User: The target is a peroxiredoxin from Nitrospirota, possibly just one domain of it.

Target sequence: MSTTSKFVIFAHNATYDKLHQVATLGMTAAAMGKDVIIVLLFWTIKKLAEGKIDQIDFPPEYAESAEEVTRLLKEKKVPKISEMFQDAKHVGKLRLIACSAGLEYMGVDAGAVERSVDEVLGLPAILSLTTDAETKLFI

Starting minibinder sequence: NNEISEATKRAAYDRMVREARKSGDADATLSRLSAELVRKVEAEEGFINPNHIRQIFGVLREAREALQ

Modelled complex:
Amino acid sequence: MSTTSKFVIFAHNATYDKLHQVATLGMTAAAMGKDVIIVLLFWTIKKLAEGKIDQIDFPPEYAESAEEVTRLLKEKKVPKISEMFQDAKHVGKLRLIACSAGLEYMGVDAGAVERSVDEVLGLPAILSLTTDAETKLFI
Amino acid sequence: NNEISEATKRAAYDRMVREARKSGDADATLSRLSAELVRKVEAEEGFINPNHIRQIFGVLREAREALQ
């Protein structure tokens, strides 16, 4: 039986398809008893700061499928990204952490981001927090 | 397909409350039983998705409230 339960996702890419996988893996790991840490880097910080975390967008290489996939997501009532994060946070098994360097580079309103995440940390603190994680994913 | 049967949810809820009340560590017990429920739902449905997990969180939340 494992005594460590930390499950870390470094979330860099902010298109919907990537964020959907971040949220799905995160909420599933939380339901399986892991302590989930999602670290927002660069593009995900920008999308969050713009209030667009739930925007359904795709990379250019999938543009031809975007309308069909968007329609299917609505028909199948797939939860919003924000709802998936909130559900896992509500049971106390998921934390959202924003990297402070990302806030600096984007020139975004740190106050708005701080209200949307659990912590803002610098990279040294993030690395210290995540070094012993059983699982580390970069998405 | 997206919906967990009411019977499965009720059985899981009853077991969570019963076992957590007897446990010296309710949080660890609920975490273990939540993981068991994820696996049971996947086995019954052939897949697991965010809608299933939301329902599992709902069962977990209700069990926690009953233990308060």

All structures and binding outcomes here are computed by a model, and none is measured.

The first step is R54Y+R61L. In helix 3, binder R54 packs on target P79 and forms salt bridges with E83 and D87, while binder R61 rests on target H90. In what direction, if any, would this move predicted binding?

Expert: Sharply downward. Y54 touches only target D87, though L61 reaches both H90 and V91. Losing the positive charge beside two acidic residues probably contributes, but the substitutions are not tested separately.

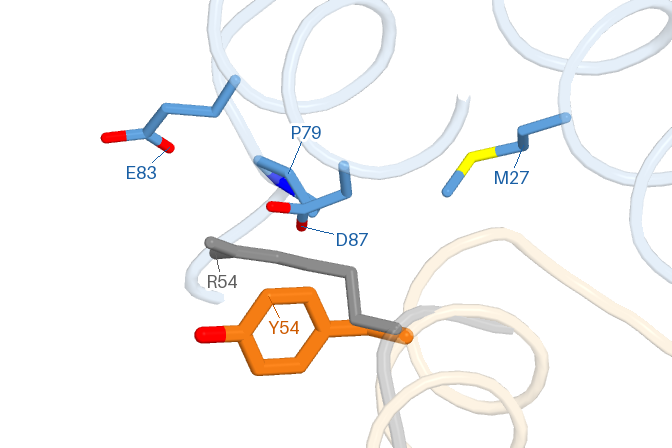
R54Y near target M27, P79, E83 and D87, with the old side chain gray, the new one orange and target residues blue. Dashes in these pictures mark polar contacts in a single prediction; some don't hold up in repeat predictions, and the text doesn't count them.

User: Binder P50 sits against target T24, M27, P79 and M84, and binder L60 against target V91. State whether P50I+L60S is favourable or unfavourable for predicted binding.

Expert: Very unfavourable. The model cannot place this binder reliably, so its contacts are unknown. Isoleucine may fit the proline's niche poorly, or serine may leave target V91 uncovered.

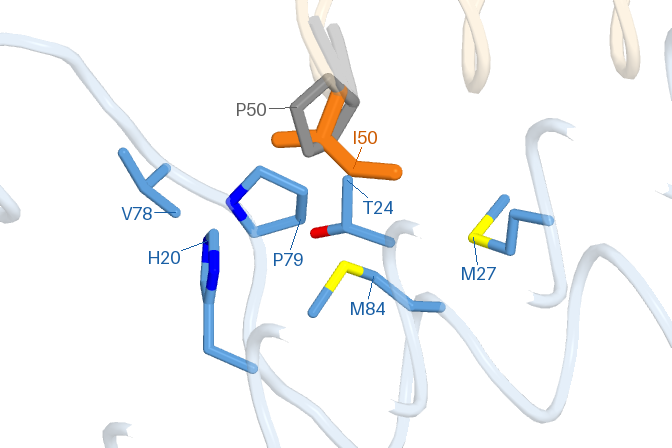
P50I near target T24, M27, P79 and M84.

User: Binder N2, in a loop, hydrogen-bonds to the backbone of target K76, and S34, in helix 2, to that of target A31. Would N2D+S34Q help or hurt?

Expert: Hurt, the model predicts. D2 has no lasting contact and Q34 merely packs on target A31. Contacts gained elsewhere apparently fail to repay the two lost hydrogen bonds.

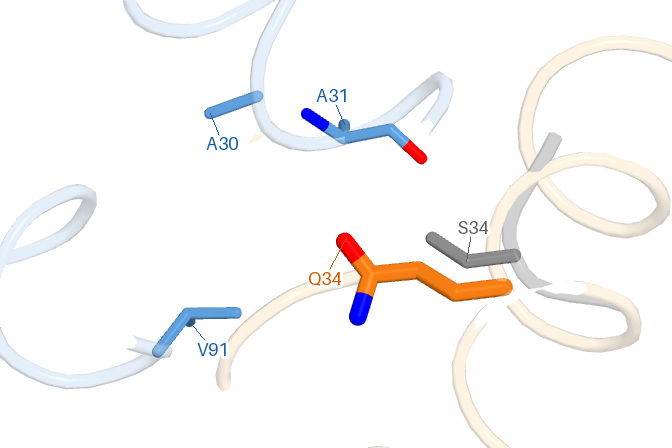
S34Q near target A30, A31 and V91.

User: Binder S31 grazes target A31, G33 and K93, and binder R64 hydrogen-bonds to the backbone of target V91. How does S31D+R64Q compare with the reference, still the starting design?

Expert: It outperforms it in predicted affinity and becomes the reference. D31 packs on target G33 and forms a salt bridge with K93. Q64 keeps the bond to target V91 and also packs there. The charge pair is a plausible cause, though either substitution could contribute.

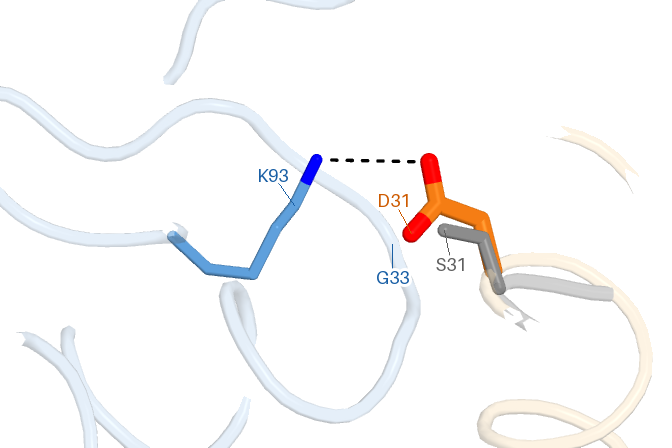
S31D near target G33 and K93.

User: Binder A35 packs on target M32 and shares a backbone-to-backbone hydrogen bond with target A31. Q64 bonds to and packs on target V91. A35I+Q64L: good idea or bad idea?

Expert: Bad idea; predicted binding drops steeply. Both new residues keep the packing but lose the hydrogen bonds. Isoleucine may hold the backbones apart, and leucine's side chain cannot donate a hydrogen bond.

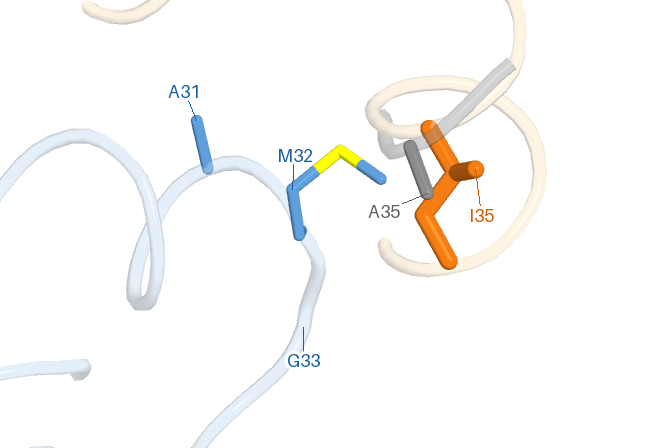
A35I near target A31, M32 and G33.

User: Binder S34 bonds to the backbone of target A31. In this reference, binder N51 bonds to the backbone of target K77 and packs on P79. Which way, if any, would S34F+N51M move binding?

Expert: Far downward in the prediction, with no trustworthy bound arrangement. Neither new side chain can replace those hydrogen bonds, and phenylalanine may be too bulky so near the target backbone.

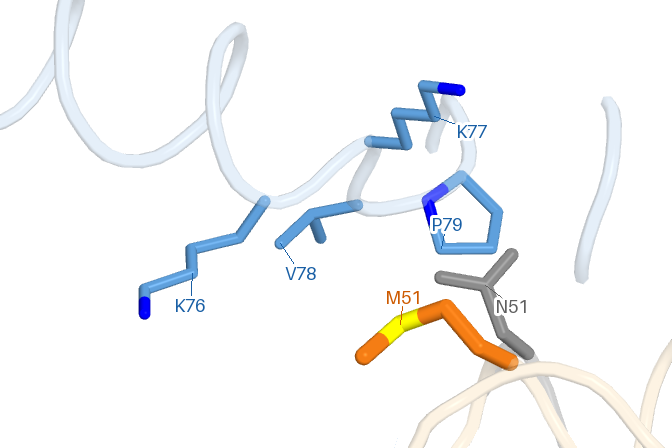
N51M near target K76, K77, V78 and P79.

User: Binder P50 now contacts target M27, P79 and M84, beside N51 on target K77 and P79. Is P50A+N51S favourable or unfavourable?

Expert: Strongly unfavourable, as modelled. A50 retains only target P79, which S51 scarcely reaches, and binder I53 loses target T28. The smaller side chains probably leave this end of helix 3 underpacked.

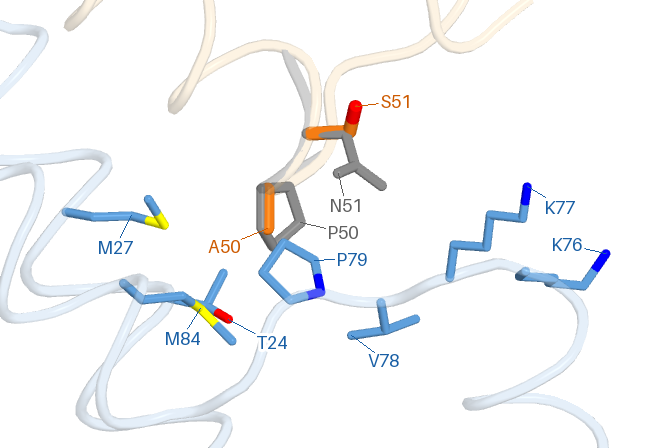
P50A+N51S near target M27, K77, P79 and M84.

User: Would A35T+N51V help or hurt? Binder A35 holds target A31 and M32, and N51 holds target K77 and P79.

Expert: Neither, really. Predicted binding holds about steady, and the reference stays. T35 packs on target M32 and hydrogen-bonds to its backbone, while V51 only brushes target K76 through P79. The bond from N51 seems dispensable, unless threonine's new bond offsets its loss.

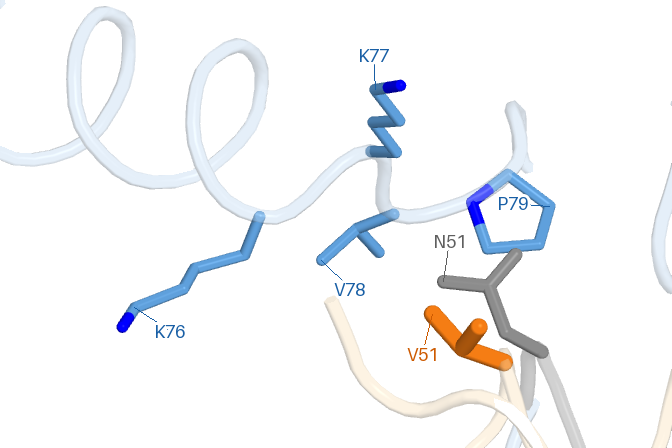
N51V near target K76, K77, V78 and P79.

User: Binder F57 lies among target M27, A30, A31, D87, A88 and V91, and A35 against target A31 and M32. How does A35V+F57Y compare with the reference?

Expert: It falls far short in predicted affinity. Y57 bonds to the backbone of target M27 but loses A30, and V35 loses the backbone bond to target A31. Binder V38 lets go of target A31, and Q64 of V91. The added bulk may unseat both helices.

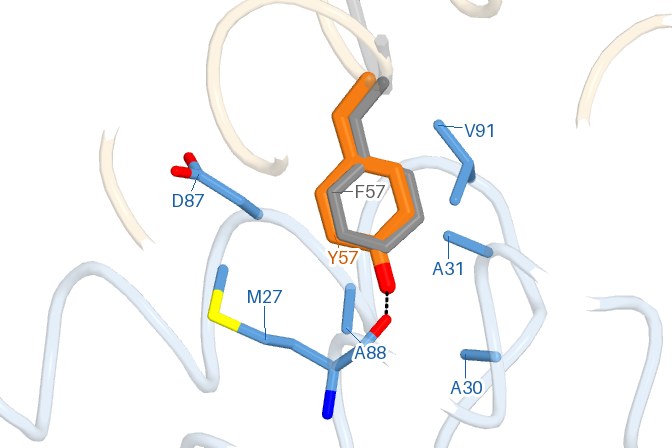
F57Y near target M27, A30, A31, D87, A88 and V91.

User: Binder D31 touches target G33 and pairs with K93, and L60 covers target V91. D31V+L60N: good idea or bad idea?

Expert: Bad idea; computed binding falls a long way. V31 hardly meets target G33 or K93, N60 finds no stable partner, and binder A35 and Q64 lose their hydrogen bonds. Removing both a charge pair and a hydrophobic contact likely loosens this side of the interface.

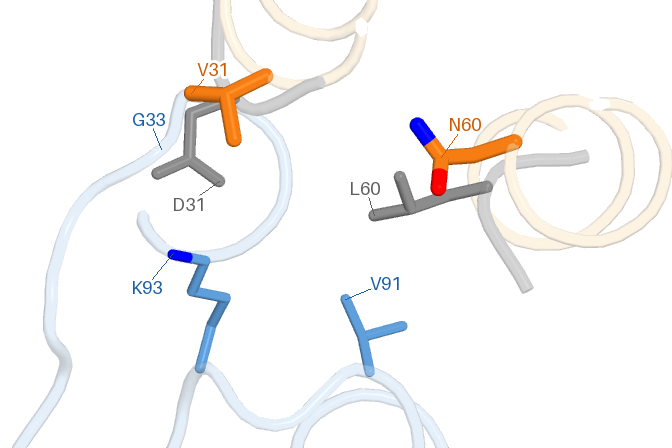
D31V+L60N near target G33, V91 and K93.

User: Binder F57 fills the pocket between target M27, A30, A31, D87, A88 and V91, and L60 packs on target V91. In what direction, if any, would F57L+L60R move binding?

Expert: Upward in the prediction, making this the new reference. L57 keeps target M27, A31, D87 and A88, while R60 spans V91 and K93. Binder P50 trades target M27 and M84 for T24, R54 gains M27, and Q64 loses its hydrogen bond. The helix may settle differently, with arginine's long stem supplying packing, but the contacts do not clearly explain the gain.

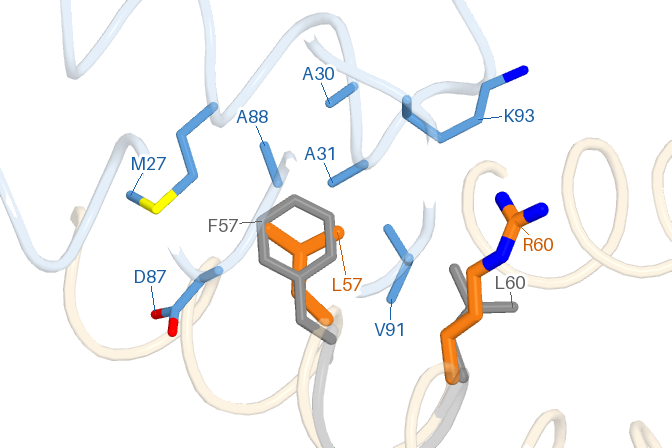
F57L+L60R near target M27, A31, D87, A88, V91 and K93.

User: Binder P50 now touches target T24 and P79, and N51 still holds target K77 and P79. State whether P50V+N51D is favourable or unfavourable.

Expert: Unfavourable, by prediction. V50 adds target M27 and M84, but D51 makes no steady contact and binder N2 loses its bond to target K76. Aspartate may be poorly suited to facing backbone carbonyls, or proline may better shape the start of the helix.

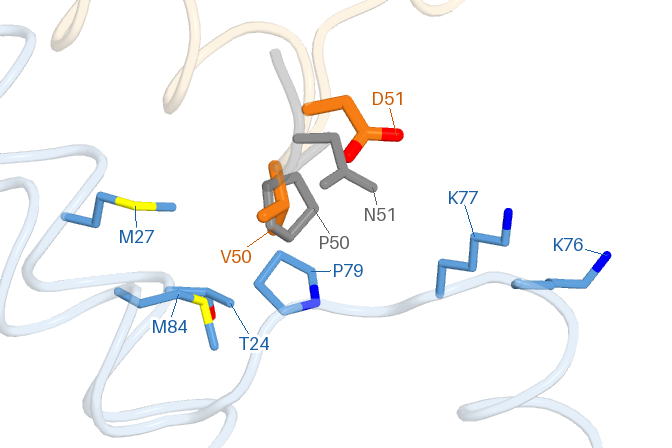
P50V+N51D near target T24, M27, K77, P79 and M84.

User: Binder A35 meets target A31 and M32, and L57 meets target M27, A31, D87 and A88. Would A35L+L57M help or hurt?

Expert: It is expected to hurt. M57 exchanges target M27 for A30 and V91. L35 keeps target M32 but loses the backbone bond. Like isoleucine and valine there, it offers no replacement bond as threonine does, which may contribute.

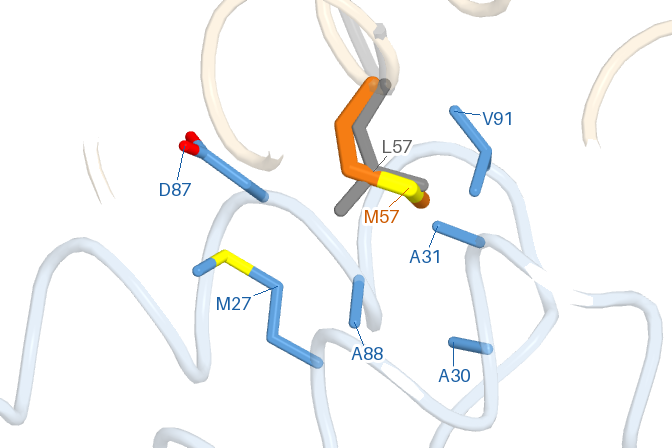
L57M near target M27, A30, A31, D87, A88 and V91.

User: With binder N51 on target K77 and P79, and L57 in its pocket by target M27 and A88, how does N51R+L57F compare with the reference?

Expert: It falls short in modelled affinity. R51 bonds to the backbone of target K76 and packs on K77 and P79, and F57 regains A30 and V91. However, binder N2 loses target K76, P50 loses T24 and I53 loses T28. The ring may shift the helix, or arginine may displace N2.

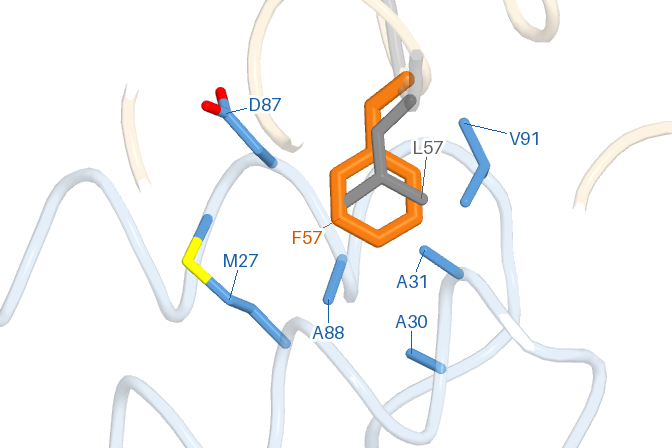
L57F near target M27, A30, A31, D87, A88 and V91.

User: Binder V38, in helix 2, packs on target A31 and M32, and R60 on target V91 and K93. V38A+R60K: good idea or bad idea?

Expert: Bad idea; predicted binding drops sharply. A38 barely reaches target M32, K60 keeps only V91, and binder A35 loses its backbone bond. Helix 2 may need valine's bulk, and lysine may not replace arginine despite sharing its charge.

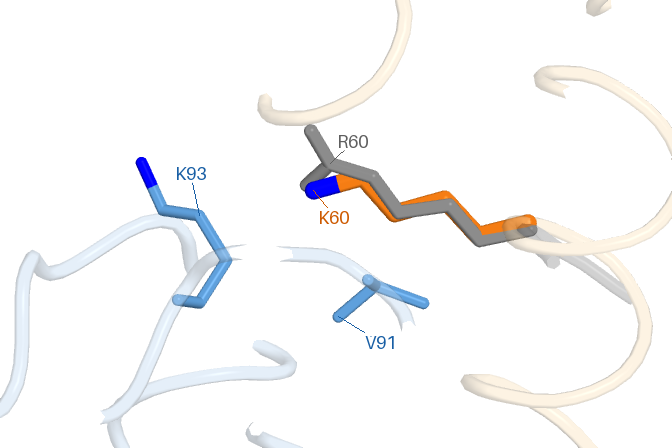
R60K near target V91 and K93.

User: Binder N51 bonds to target K77 and packs on P79, while Q64 now only packs on target V91. Which way, if any, would N51E+Q64M move binding?

Expert: Downward, the model says. M64 still packs on target V91, but E51 only skims P79. Since the step with valine at 51 also loses that bond yet holds steady, the cost may come from the negative charge or from methionine.

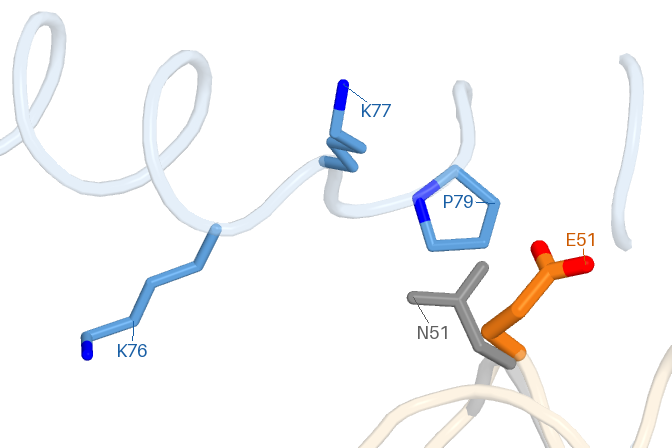
N51E near target K76, K77 and P79.

User: Binder R54 packs on target M27 and P79 and forms salt bridges with E83 and D87. L57 touches target M27, A31, D87 and A88. Is R54Q+L57F favourable or unfavourable?

Expert: Unfavourable, as computed. Q54 keeps target P79 and hydrogen-bonds to D87, but both salt bridges go. F57 again adds target A30 and V91 while binder P50 loses T24 and I53 loses T28. Either the lost charge or the larger ring could be responsible.

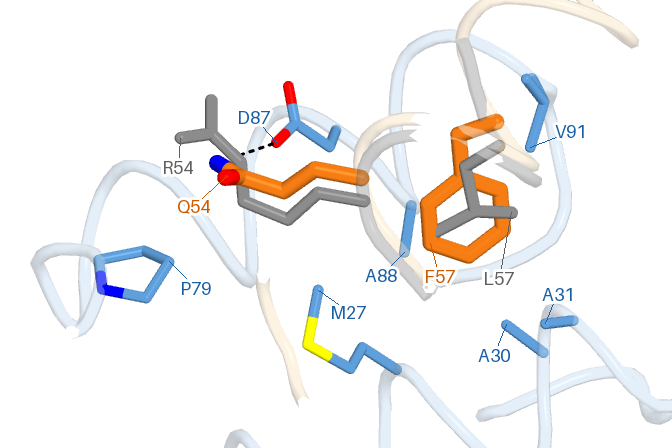
R54Q+L57F near target M27, A30, P79, D87 and V91.

User: Binder I53 packs on target M27, T28 and A31, and R61 on target H90. Would I53Q+R61N help or hurt?

Expert: Hurt, according to the prediction. Q53 hydrogen-bonds to target T28 and N61 to H90, but Q53 loses A31 and binder P50 loses T24. The new bonds probably do not repay putting a polar group on a largely hydrophobic patch.

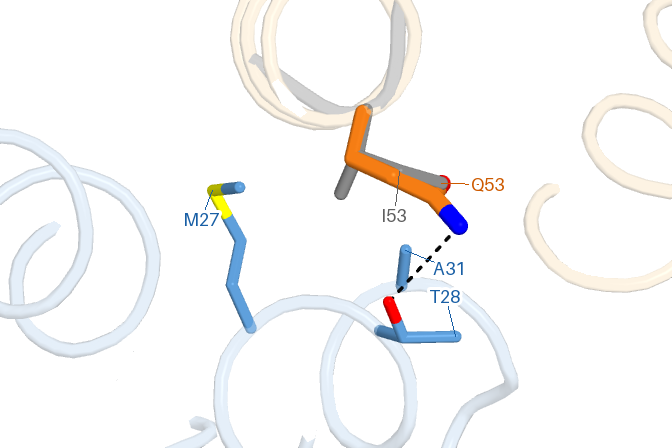
I53Q near target M27, T28 and A31.

User: Which design is best overall, and what does this target want?

Expert: The best carries S31D+F57L+L60R+R64Q. It is predicted to bind far better than the start, with a confidently modelled interface.

Its sequence is: NNEISEATKRAAYDRMVREARKSGDADATLDRLSAELVRKVEAEEGFINPNHIRQILGVRREAQEALQ

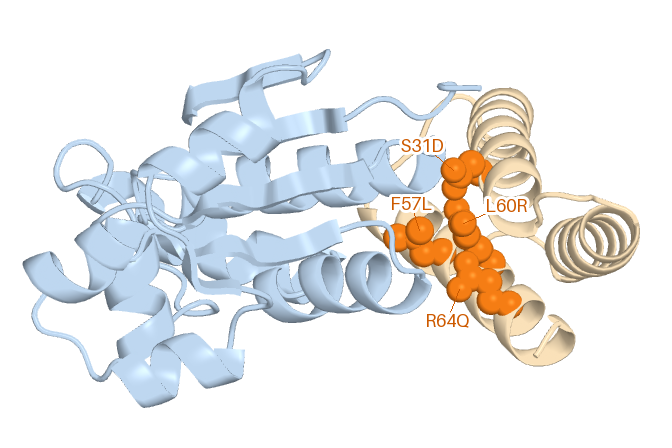
The whole final complex, with the target pale blue, the binder pale orange and side chains that differ from the start as orange spheres.

The predictions favor a hydrophobic centre, with binder V38, I53 and L57 covering target M27, T28, A31, M32 and A88, and P50 against target T24 and P79. Around it, they favor complementary charges: binder R54 facing target E83 and D87, and binder D31 facing target K93. Long polar side chains suit the edge, with binder R60 and Q64 on target V91 and R61 on H90. Small residues at binder 34 and 35 preserve hydrogen bonds to the target backbone, as do the asparagines at 2 and 51.

They disfavor larger hydrophobic residues at binder 34 and 35, acids at 51, a neutral residue at 54, a short polar one at 60, and shrinking 38 or 50. Added contacts alone do not reliably improve predicted binding. Because every step pairs two substitutions, each single-position preference remains an inference.